# Shaping a nanobody against a bacterial PIN domain protein

A tryptophan sits on a helix of the target, a bacterial PIN domain-containing protein, near a second helix bearing glutamines and a loop rich in proline. The binder is a nanobody that addresses this surface mainly through its CDR1 and CDR3 loops. All structures and binding outcomes here are computed, not measured.

Target sequence: MKRYLLDTHLIYWWMTADTRLGKATQEIIEQSEIVVSAASIWEMVLKNARGKLPLPPGTITEQFEAQDFVLLPILPRHIEAVRSLACAHADPFDRLLIAQSQDERLTLLTRDAAMLELRLDGVVKG

Starting nanobody: QVQLVESGGGSVQAGGSLRLSCAASGRGSKFYTMAWFRQAPGKERENVAVIDYNGDVTYYAESVKGRFTISRDNAKNTVYLQMNSLKPEDTAVYYCAAGYFYPLNPTSPSGYAYWGQGTQVTVSS

Structure prediction before any mutation:
């Protein structure tokens, strides 16, 4: 069974039933072990605080756990791994997700064109 | 494949009771939010009740408040609608709906990714 780390937008679209996710990506998520990084949760919280991303009431981490998604904490080794990334254009959250995916041997699933244009092994279009 | 299957519909006289069940099955069928909707002939689908994963009821339609009770059994992956004191106005097809997230607009059909086929409830005078 493949293990996927999802980027923040895919997580949000899945959780809100947004049709932008598409059937192909929906099937991948349904058939795979899904990992959600604390980095994505942090990004969503920050965007919500700035009025850029609506979030439902209550604790959203419980909603991920209810689906048997694996919550991945941010560890010091993940942060240190960011220093070794040879990519100049990724934002801090994207960089941390990439570093975590490499350290944890996960495939990072994303629809972000900027992340895909880095052409990194283990970063695939979802 | 995720499936939602309703059961328990049927015909009953006004003042009677029915219990609807909706069993969720398949991989990824542990839903945070479950809801009942209904659609009477010629009318729009309307939300009846919403329940979250913790068993907290977050919505009842005003027209059913005090008469209907939504509940869930997470071990059986099933949501229920106990319908008491039924009125002819409750006649509709009842649909089970589910979402992985608590939707921003829980009374809107667009907040739910998965739907059952529906079960008919008919209340005669």
């Amino acid at each position: 069974m493949k293990r996927y780390l999802l980027d923040t937008h895919l997580i949000y679209w899945w959780m809100t039933a947004d049709t932008r996710l598409g059937k192909a990506t929906q099937e991948i998520i349904e058939q795979s072990e899904i990992v959600v990084s604390a980095a994505s949760i942090w990004e969503m919280v920050l965007k919500n605080a700035r009025g850029k991303l609506p979030l439902p009431p209550g604790t959203i981490t419980e909603q991920f756990e209810a689906q048997d998604f694996v919550l991945l904490p941010i560890l010091p080794r993940h942060i240190e791994a960011v220093r070794s990334l040879a990519c100049a254009h990724a934002d801090p959250f994207d960089r941390l997700l990439i570093a975590q995916s490499q350290d944890e041997r996960l495939t990072l699933l994303t629809r972000d064109a900027a992340m895909l244009e880095l052409r990194l092994d283990g970063v695939v279009k979802g | 494949q995720v499936q939602l299957v309703e059961s328990g519909g049927g015909s009953v006289q006004a003042g009677g009771s029915l219990r609807l069940s909706c069993a969720a099955s398949g991989r990824g069928s542990k839903f945070y939010t479950m809801a009942w909707f209904r659609q009477a002939p010629g009318k729009e689908r309307e939300n009846v009740a919403v329940i979250d994963y913790n068993g907290d009821v977050t919505y009842y339609a005003e027209s059913v408040k005090g008469r209907f009770t939504i509940s869930r059994d997470n071990a059986k992956n099933t949501v229920y609608l106990q319908m008491n004191s039924l009125k002819p106005e409750d006649t509709a097809v009842y649909y089970c709906a589910a979402g992985y997230f608590y939707p921003l607009n829980p009374t809107s059909p667009s907040g739910y990714a998965y739907w059952g086929q529906g079960t008919q409830v008919t209340v005669s005078s």

Residues are numbered sequentially along each chain, without an antibody numbering scheme. Every substitution is in the binder, and each variant is built on the best design so far.

## F101I+G111Y

In CDR3, F101 rests against target M15, P56 and Q63, while G111 grazes target A17. The F101I+G111Y variant is predicted to bind more weakly than the starting design. It yields no reliable pose, so either the lost ring or the added bulk could be responsible.

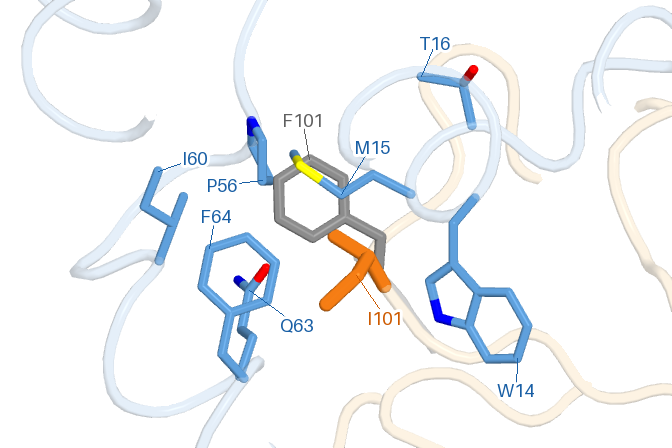
F101I beside target W14, M15, P56 and Q63, with the old side chain gray, the new one orange and target residues blue. In every panel, a dashed line is a polar contact in that particular model; the text goes by what most predictions agree on, which may be fewer bonds.

## F101N+A113V

Here F101 becomes polar, and A113, a CDR3 residue at the edge of target A17, grows. Predicted affinity turns out lower, again without a dependable pose. Asparagine may be a poor partner for the methionine and proline, though valine could also contribute.

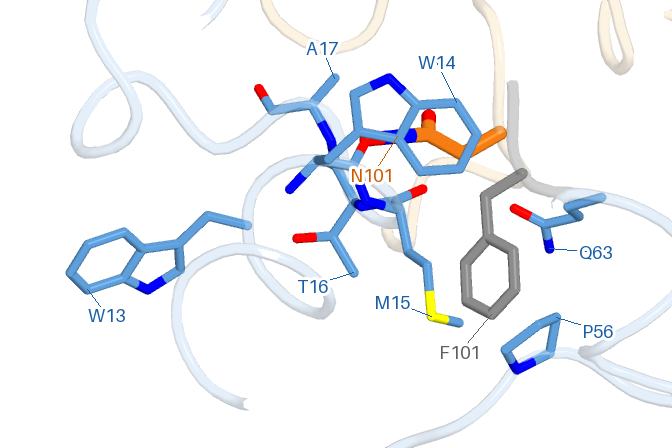
F101N near target W14, M15, P56 and Q63.

## K30R+G99I

K30 in CDR1 forms a salt bridge with target D68, and G99 in CDR3 has no lasting contact. For predicted binding, K30R+G99I is beneficial, and both substitutions are carried forward. I99 now lies against target A17, whereas R30 only brushes target A66 in this model. Added nonpolar contact is a plausible reason, but neither change is tested alone.

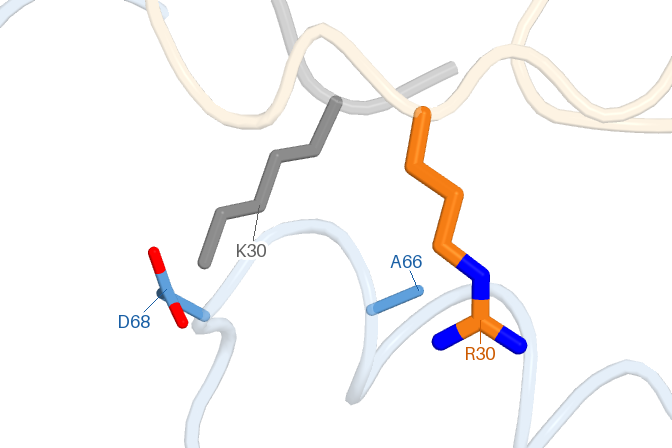
K30R with target A66 and D68.

## S110F

S110 in CDR3 skims target T16 and A17. Introduced into this binder, S110F is a predicted setback. The ring finds no steady partner, and binder L104 loses target T16, although binder R27 and Y53 regain contacts. A hydrophobic group probably earns little without a surface to cover.

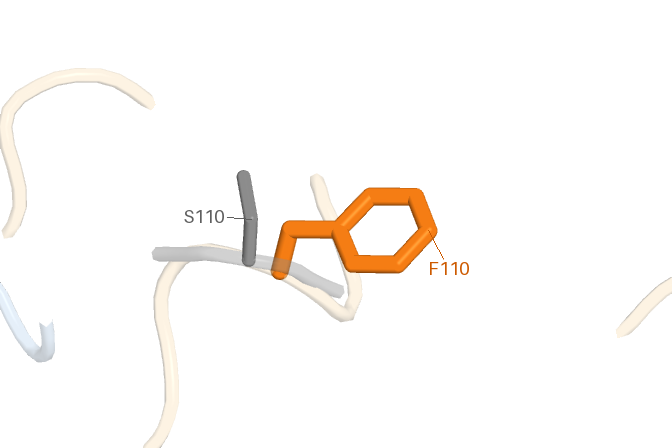
S110F, with no target residue close enough to draw.

## Y100F

Y100 in CDR3 lies against target W14 and Q67. Compared with the best design so far, the binder carrying Y100F shows a gain in predicted affinity, and the change is kept. F100 retains both partners, and framework residue V2 now meets target E30. The hydroxyl appears dispensable, perhaps because it is costly to strip of water beside the tryptophan.

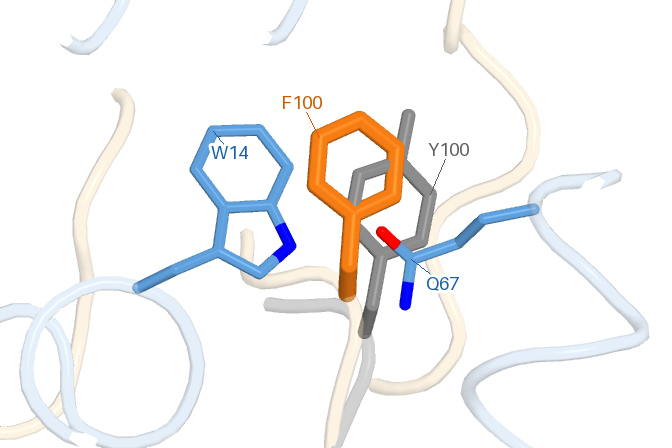
Y100F against target W14 and Q67.

## Y102R+S110R

Y102 in CDR3 covers target P57 and makes a backbone hydrogen bond to target Q63, while S110 is peripheral. This variant is dropped, with far worse predicted binding. R102 keeps both interactions and R110 finds no partner, but binder V2 and Y114 lose packing with target E30. Arginine may replace a ring on proline poorly, even when the contacts look similar.

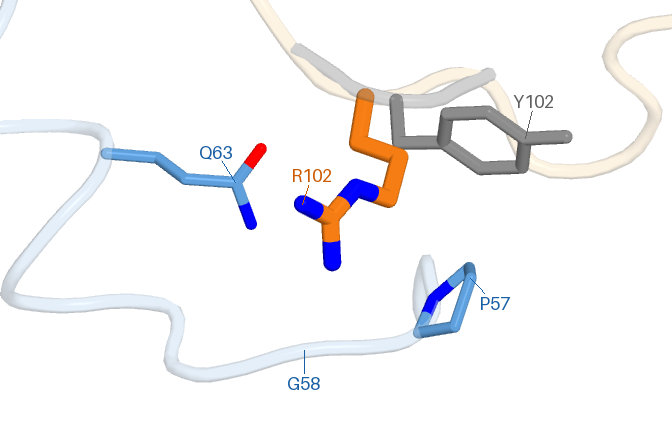
Y102R near target P57, G58 and Q63.

## Y32N+F101T

Y32 in CDR1 leans on target Q63, and F101 now nestles among target W14, M15, Q63, F64 and Q67. The variant is predicted to be a much weaker binder. N32 scarcely reaches Q63, and T101 gives up F64 and Q67 while hydrogen bonding to the M15 backbone. That bond seems insufficient to repay the loss of aromatic surface.

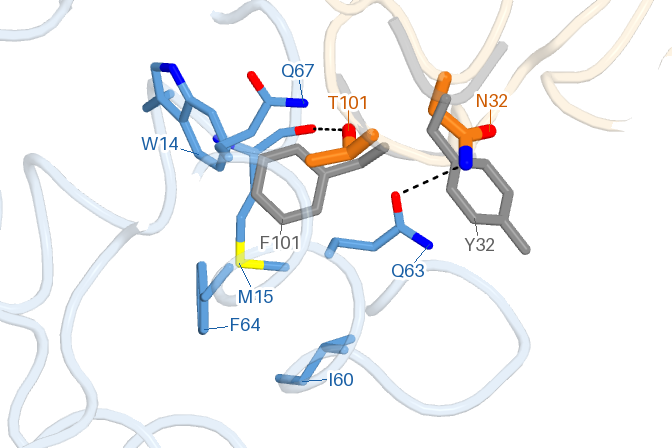
Y32N+F101T with target W14, M15, Q63, F64 and Q67.

## R27Y+Y32R

In CDR1, R27 lies along target E30 and Y32 along target Q63. Computed affinity after this exchange turns out far lower. Y27 still meets E30, but R32 leaves Q63 and only grazes target A66. Losing a positive charge near the glutamate, or a ring over the glutamine, could each be costly.

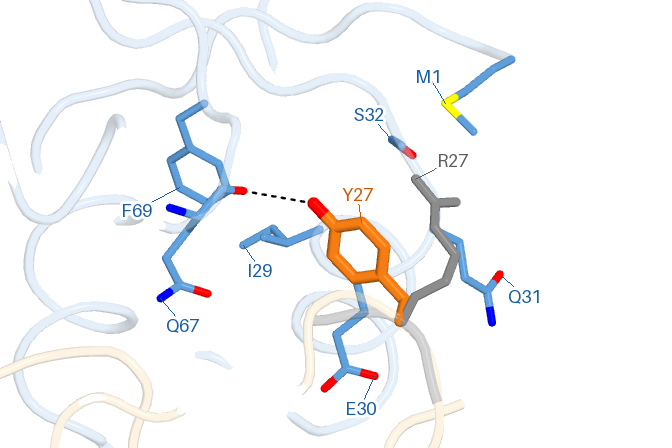
R27Y near target I29, E30, Q31 and Q67.

## Y53R+L104I

Y53 in CDR2 has no steady contact at this stage, while L104 in CDR3 sits among target T16, P54, L55 and P56. In the prediction, Y53R+L104I is beneficial, and both are carried forward. I104 keeps the same neighbors, and R53 merely brushes target A66. These contacts do not explain the gain.

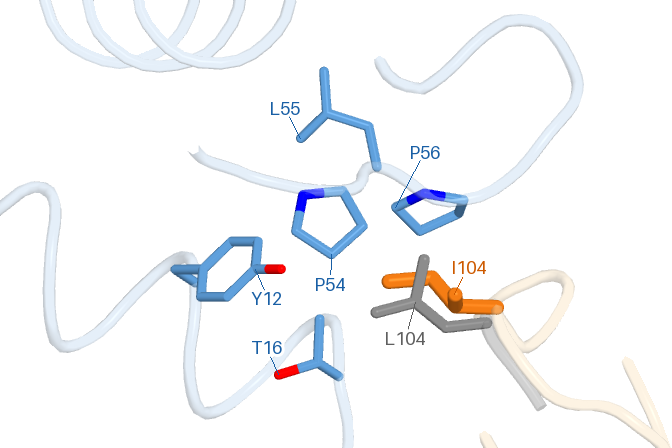
L104I among target T16, P54, L55 and P56.

## F100H+G111I

F100 contacts target W14 and Q67, with a backbone hydrogen bond to the latter, and G111 lies just within reach of target A17. The pair is a large setback for predicted binding, and no trustworthy pose emerges. Histidine may be too polar beside the tryptophan, or position 111 may lack room for a side chain.

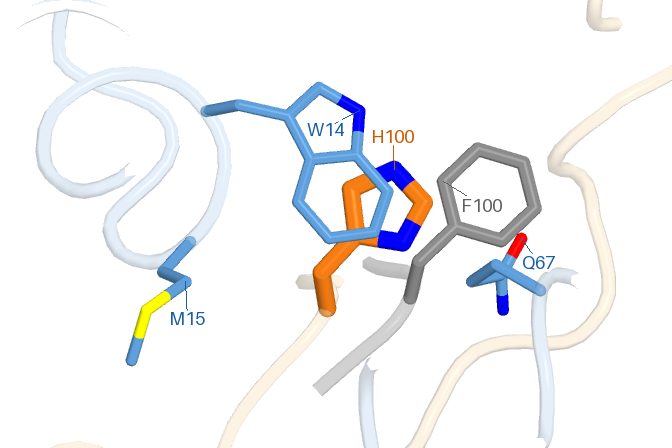
F100H near target W14, M15 and Q67.

## R27D+Y32R

R27 now hydrogen bonds to the backbone of target I29, E30 and Q67, and Y32 rests on target Q63 and A66. The variant shows a large loss of predicted affinity. D27 hardly reaches E30, and R32 has no stable partner. Aspartate cannot donate arginine's hydrogen bonds and may repel the glutamate, though Y32R could share the blame.

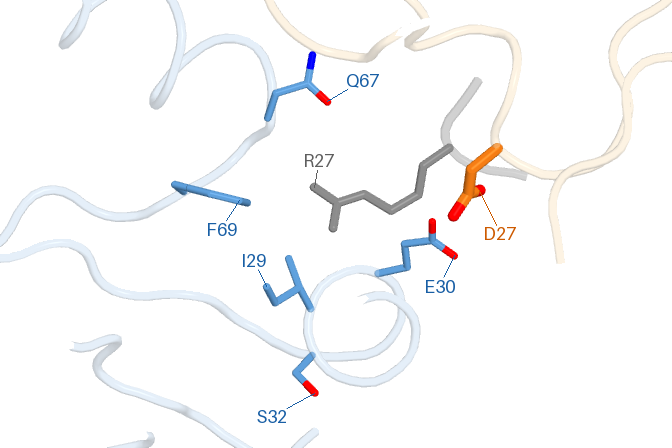
R27D near target I29, E30 and Q67.

## R27T+I104V

This variant shortens R27, with its bonds to the target backbone, and I104, which spans target T16 and the P54 to P56 loop. It is set aside as a far poorer binder in the model. T27 loses those bonds, and V104 keeps the loop but loses T16. Reach probably matters at one or both positions.

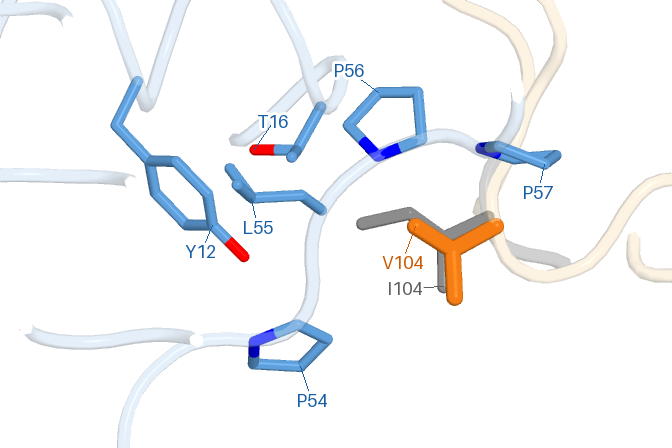
I104V beside target T16, P54, L55 and P56.

## F100K+Y102W

F100 adjoins target W14 and Q67, and Y102 adjoins target P57 and Q63. The variant is predicted to bind much more weakly, and its placement is uncertain. A charge beside W14 or an oversized ring at 102 could disturb the neighboring CDR3 contacts.

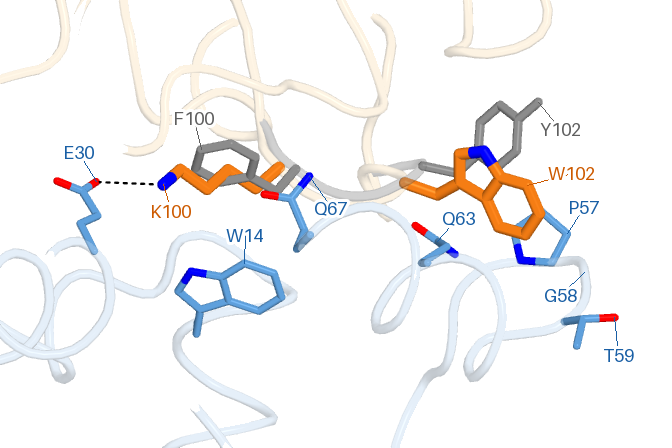
F100K+Y102W with target W14, P57, Q63 and Q67.

## Y32P+Y114N

Y32 covers target Q63 and A66, while Y114 in CDR3 both touches and hydrogen bonds to target Q26 and E30. Modelled affinity turns out far lower, with no credible pose. Proline may distort CDR1, and asparagine is probably too short to stand in for Y114.

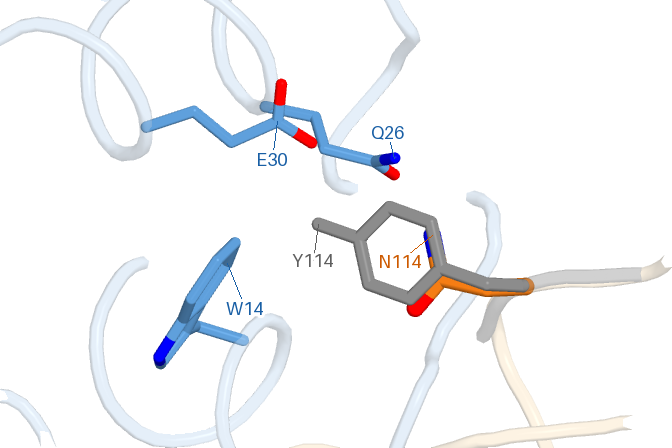
Y114N near target W14, Q26 and E30, with the variant laid onto the earlier design's pose.

## F101T+Y102P

F101 occupies the patch around target M15 and F64, and the backbone of Y102 bonds to target Q63. For predicted binding, the pair is strongly detrimental. T101 again bonds to the M15 backbone but misses F64 and Q67. P102 keeps contact with target P57 and Q63 yet loses the hydrogen bond, as expected of a residue without a backbone NH.

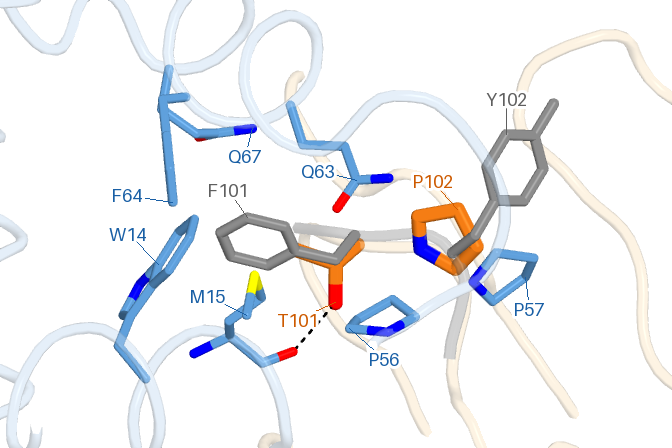
F101T+Y102P with target M15, P57, Q63 and F64.

## I104L

I104 touches target T16, P54, L55 and P56. Restoring leucine is a roughly neutral change for predicted binding, so isoleucine stays. L104 meets the same residues, suggesting that either isomer fits. This points to Y53R as the likelier source of the gain from Y53R+L104I.

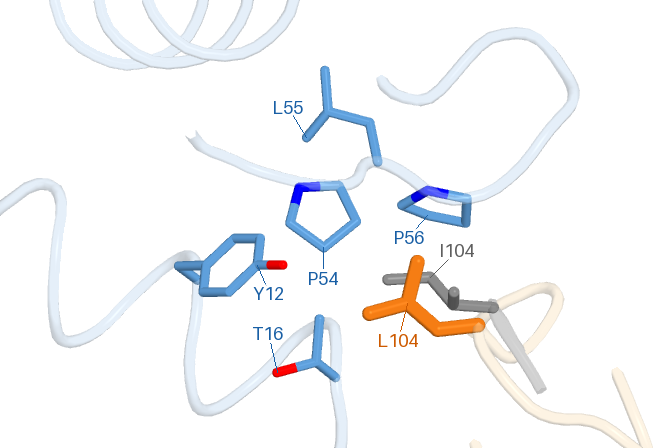
I104L among target T16, P54, L55 and P56.

## F101Y

F101 is surrounded by target W14, M15, Q63, F64 and Q67. Against the best design so far, F101Y shows a large loss of predicted affinity and gives no reliable pose. Only a hydroxyl is added, so the pocket probably lacks the space or a polar partner for it.

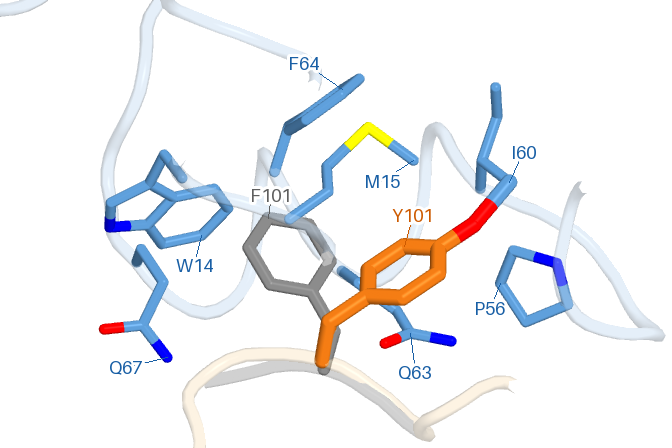
F101Y near target W14, M15, Q63 and F64.

## What this target wants

The best design overall carries K30R+Y53R+G99I+Y100F+L104I. It is predicted to bind far better than the starting nanobody, with a confidently modelled interface.

Final nanobody: QVQLVESGGGSVQAGGSLRLSCAASGRGSRFYTMAWFRQAPGKERENVAVIDRNGDVTYYAESVKGRFTISRDNAKNTVYLQMNSLKPEDTAVYYCAAIFFYPINPTSPSGYAYWGQGTQVTVSS

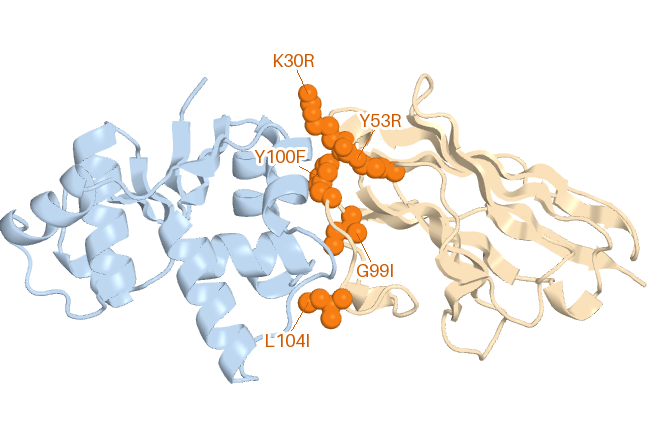
The final complex, with the target pale blue, the binder pale orange and side chains that differ from the start as orange spheres.

The predictions favor an aromatic core in CDR3: F100 against target W14 and Q67, F101 in the pocket by target M15 and F64, and Y102 over target P57 with its backbone free to bond to target Q63. Beside these, they favor isoleucine or leucine at binder position 104 for the target's proline loop, and are consistent with a nonpolar residue at 99 against target A17.

Around the rim, the favored design has R27 bonding to the target backbone, R30 paired with target D68, Y32 on target Q63 and A66, and Y114 at target Q26 and E30. It also has R53, whose role is unexplained. Support for the rim contacts, as for positions 99 and 102, comes from paired substitutions and is less certain.

The predictions most clearly disfavor a ring hydroxyl at binder position 100 or 101 and phenylalanine at 110. More tentatively, they argue against replacing the interface rings with small or charged residues, shortening 27 or 104, and enlarging 111.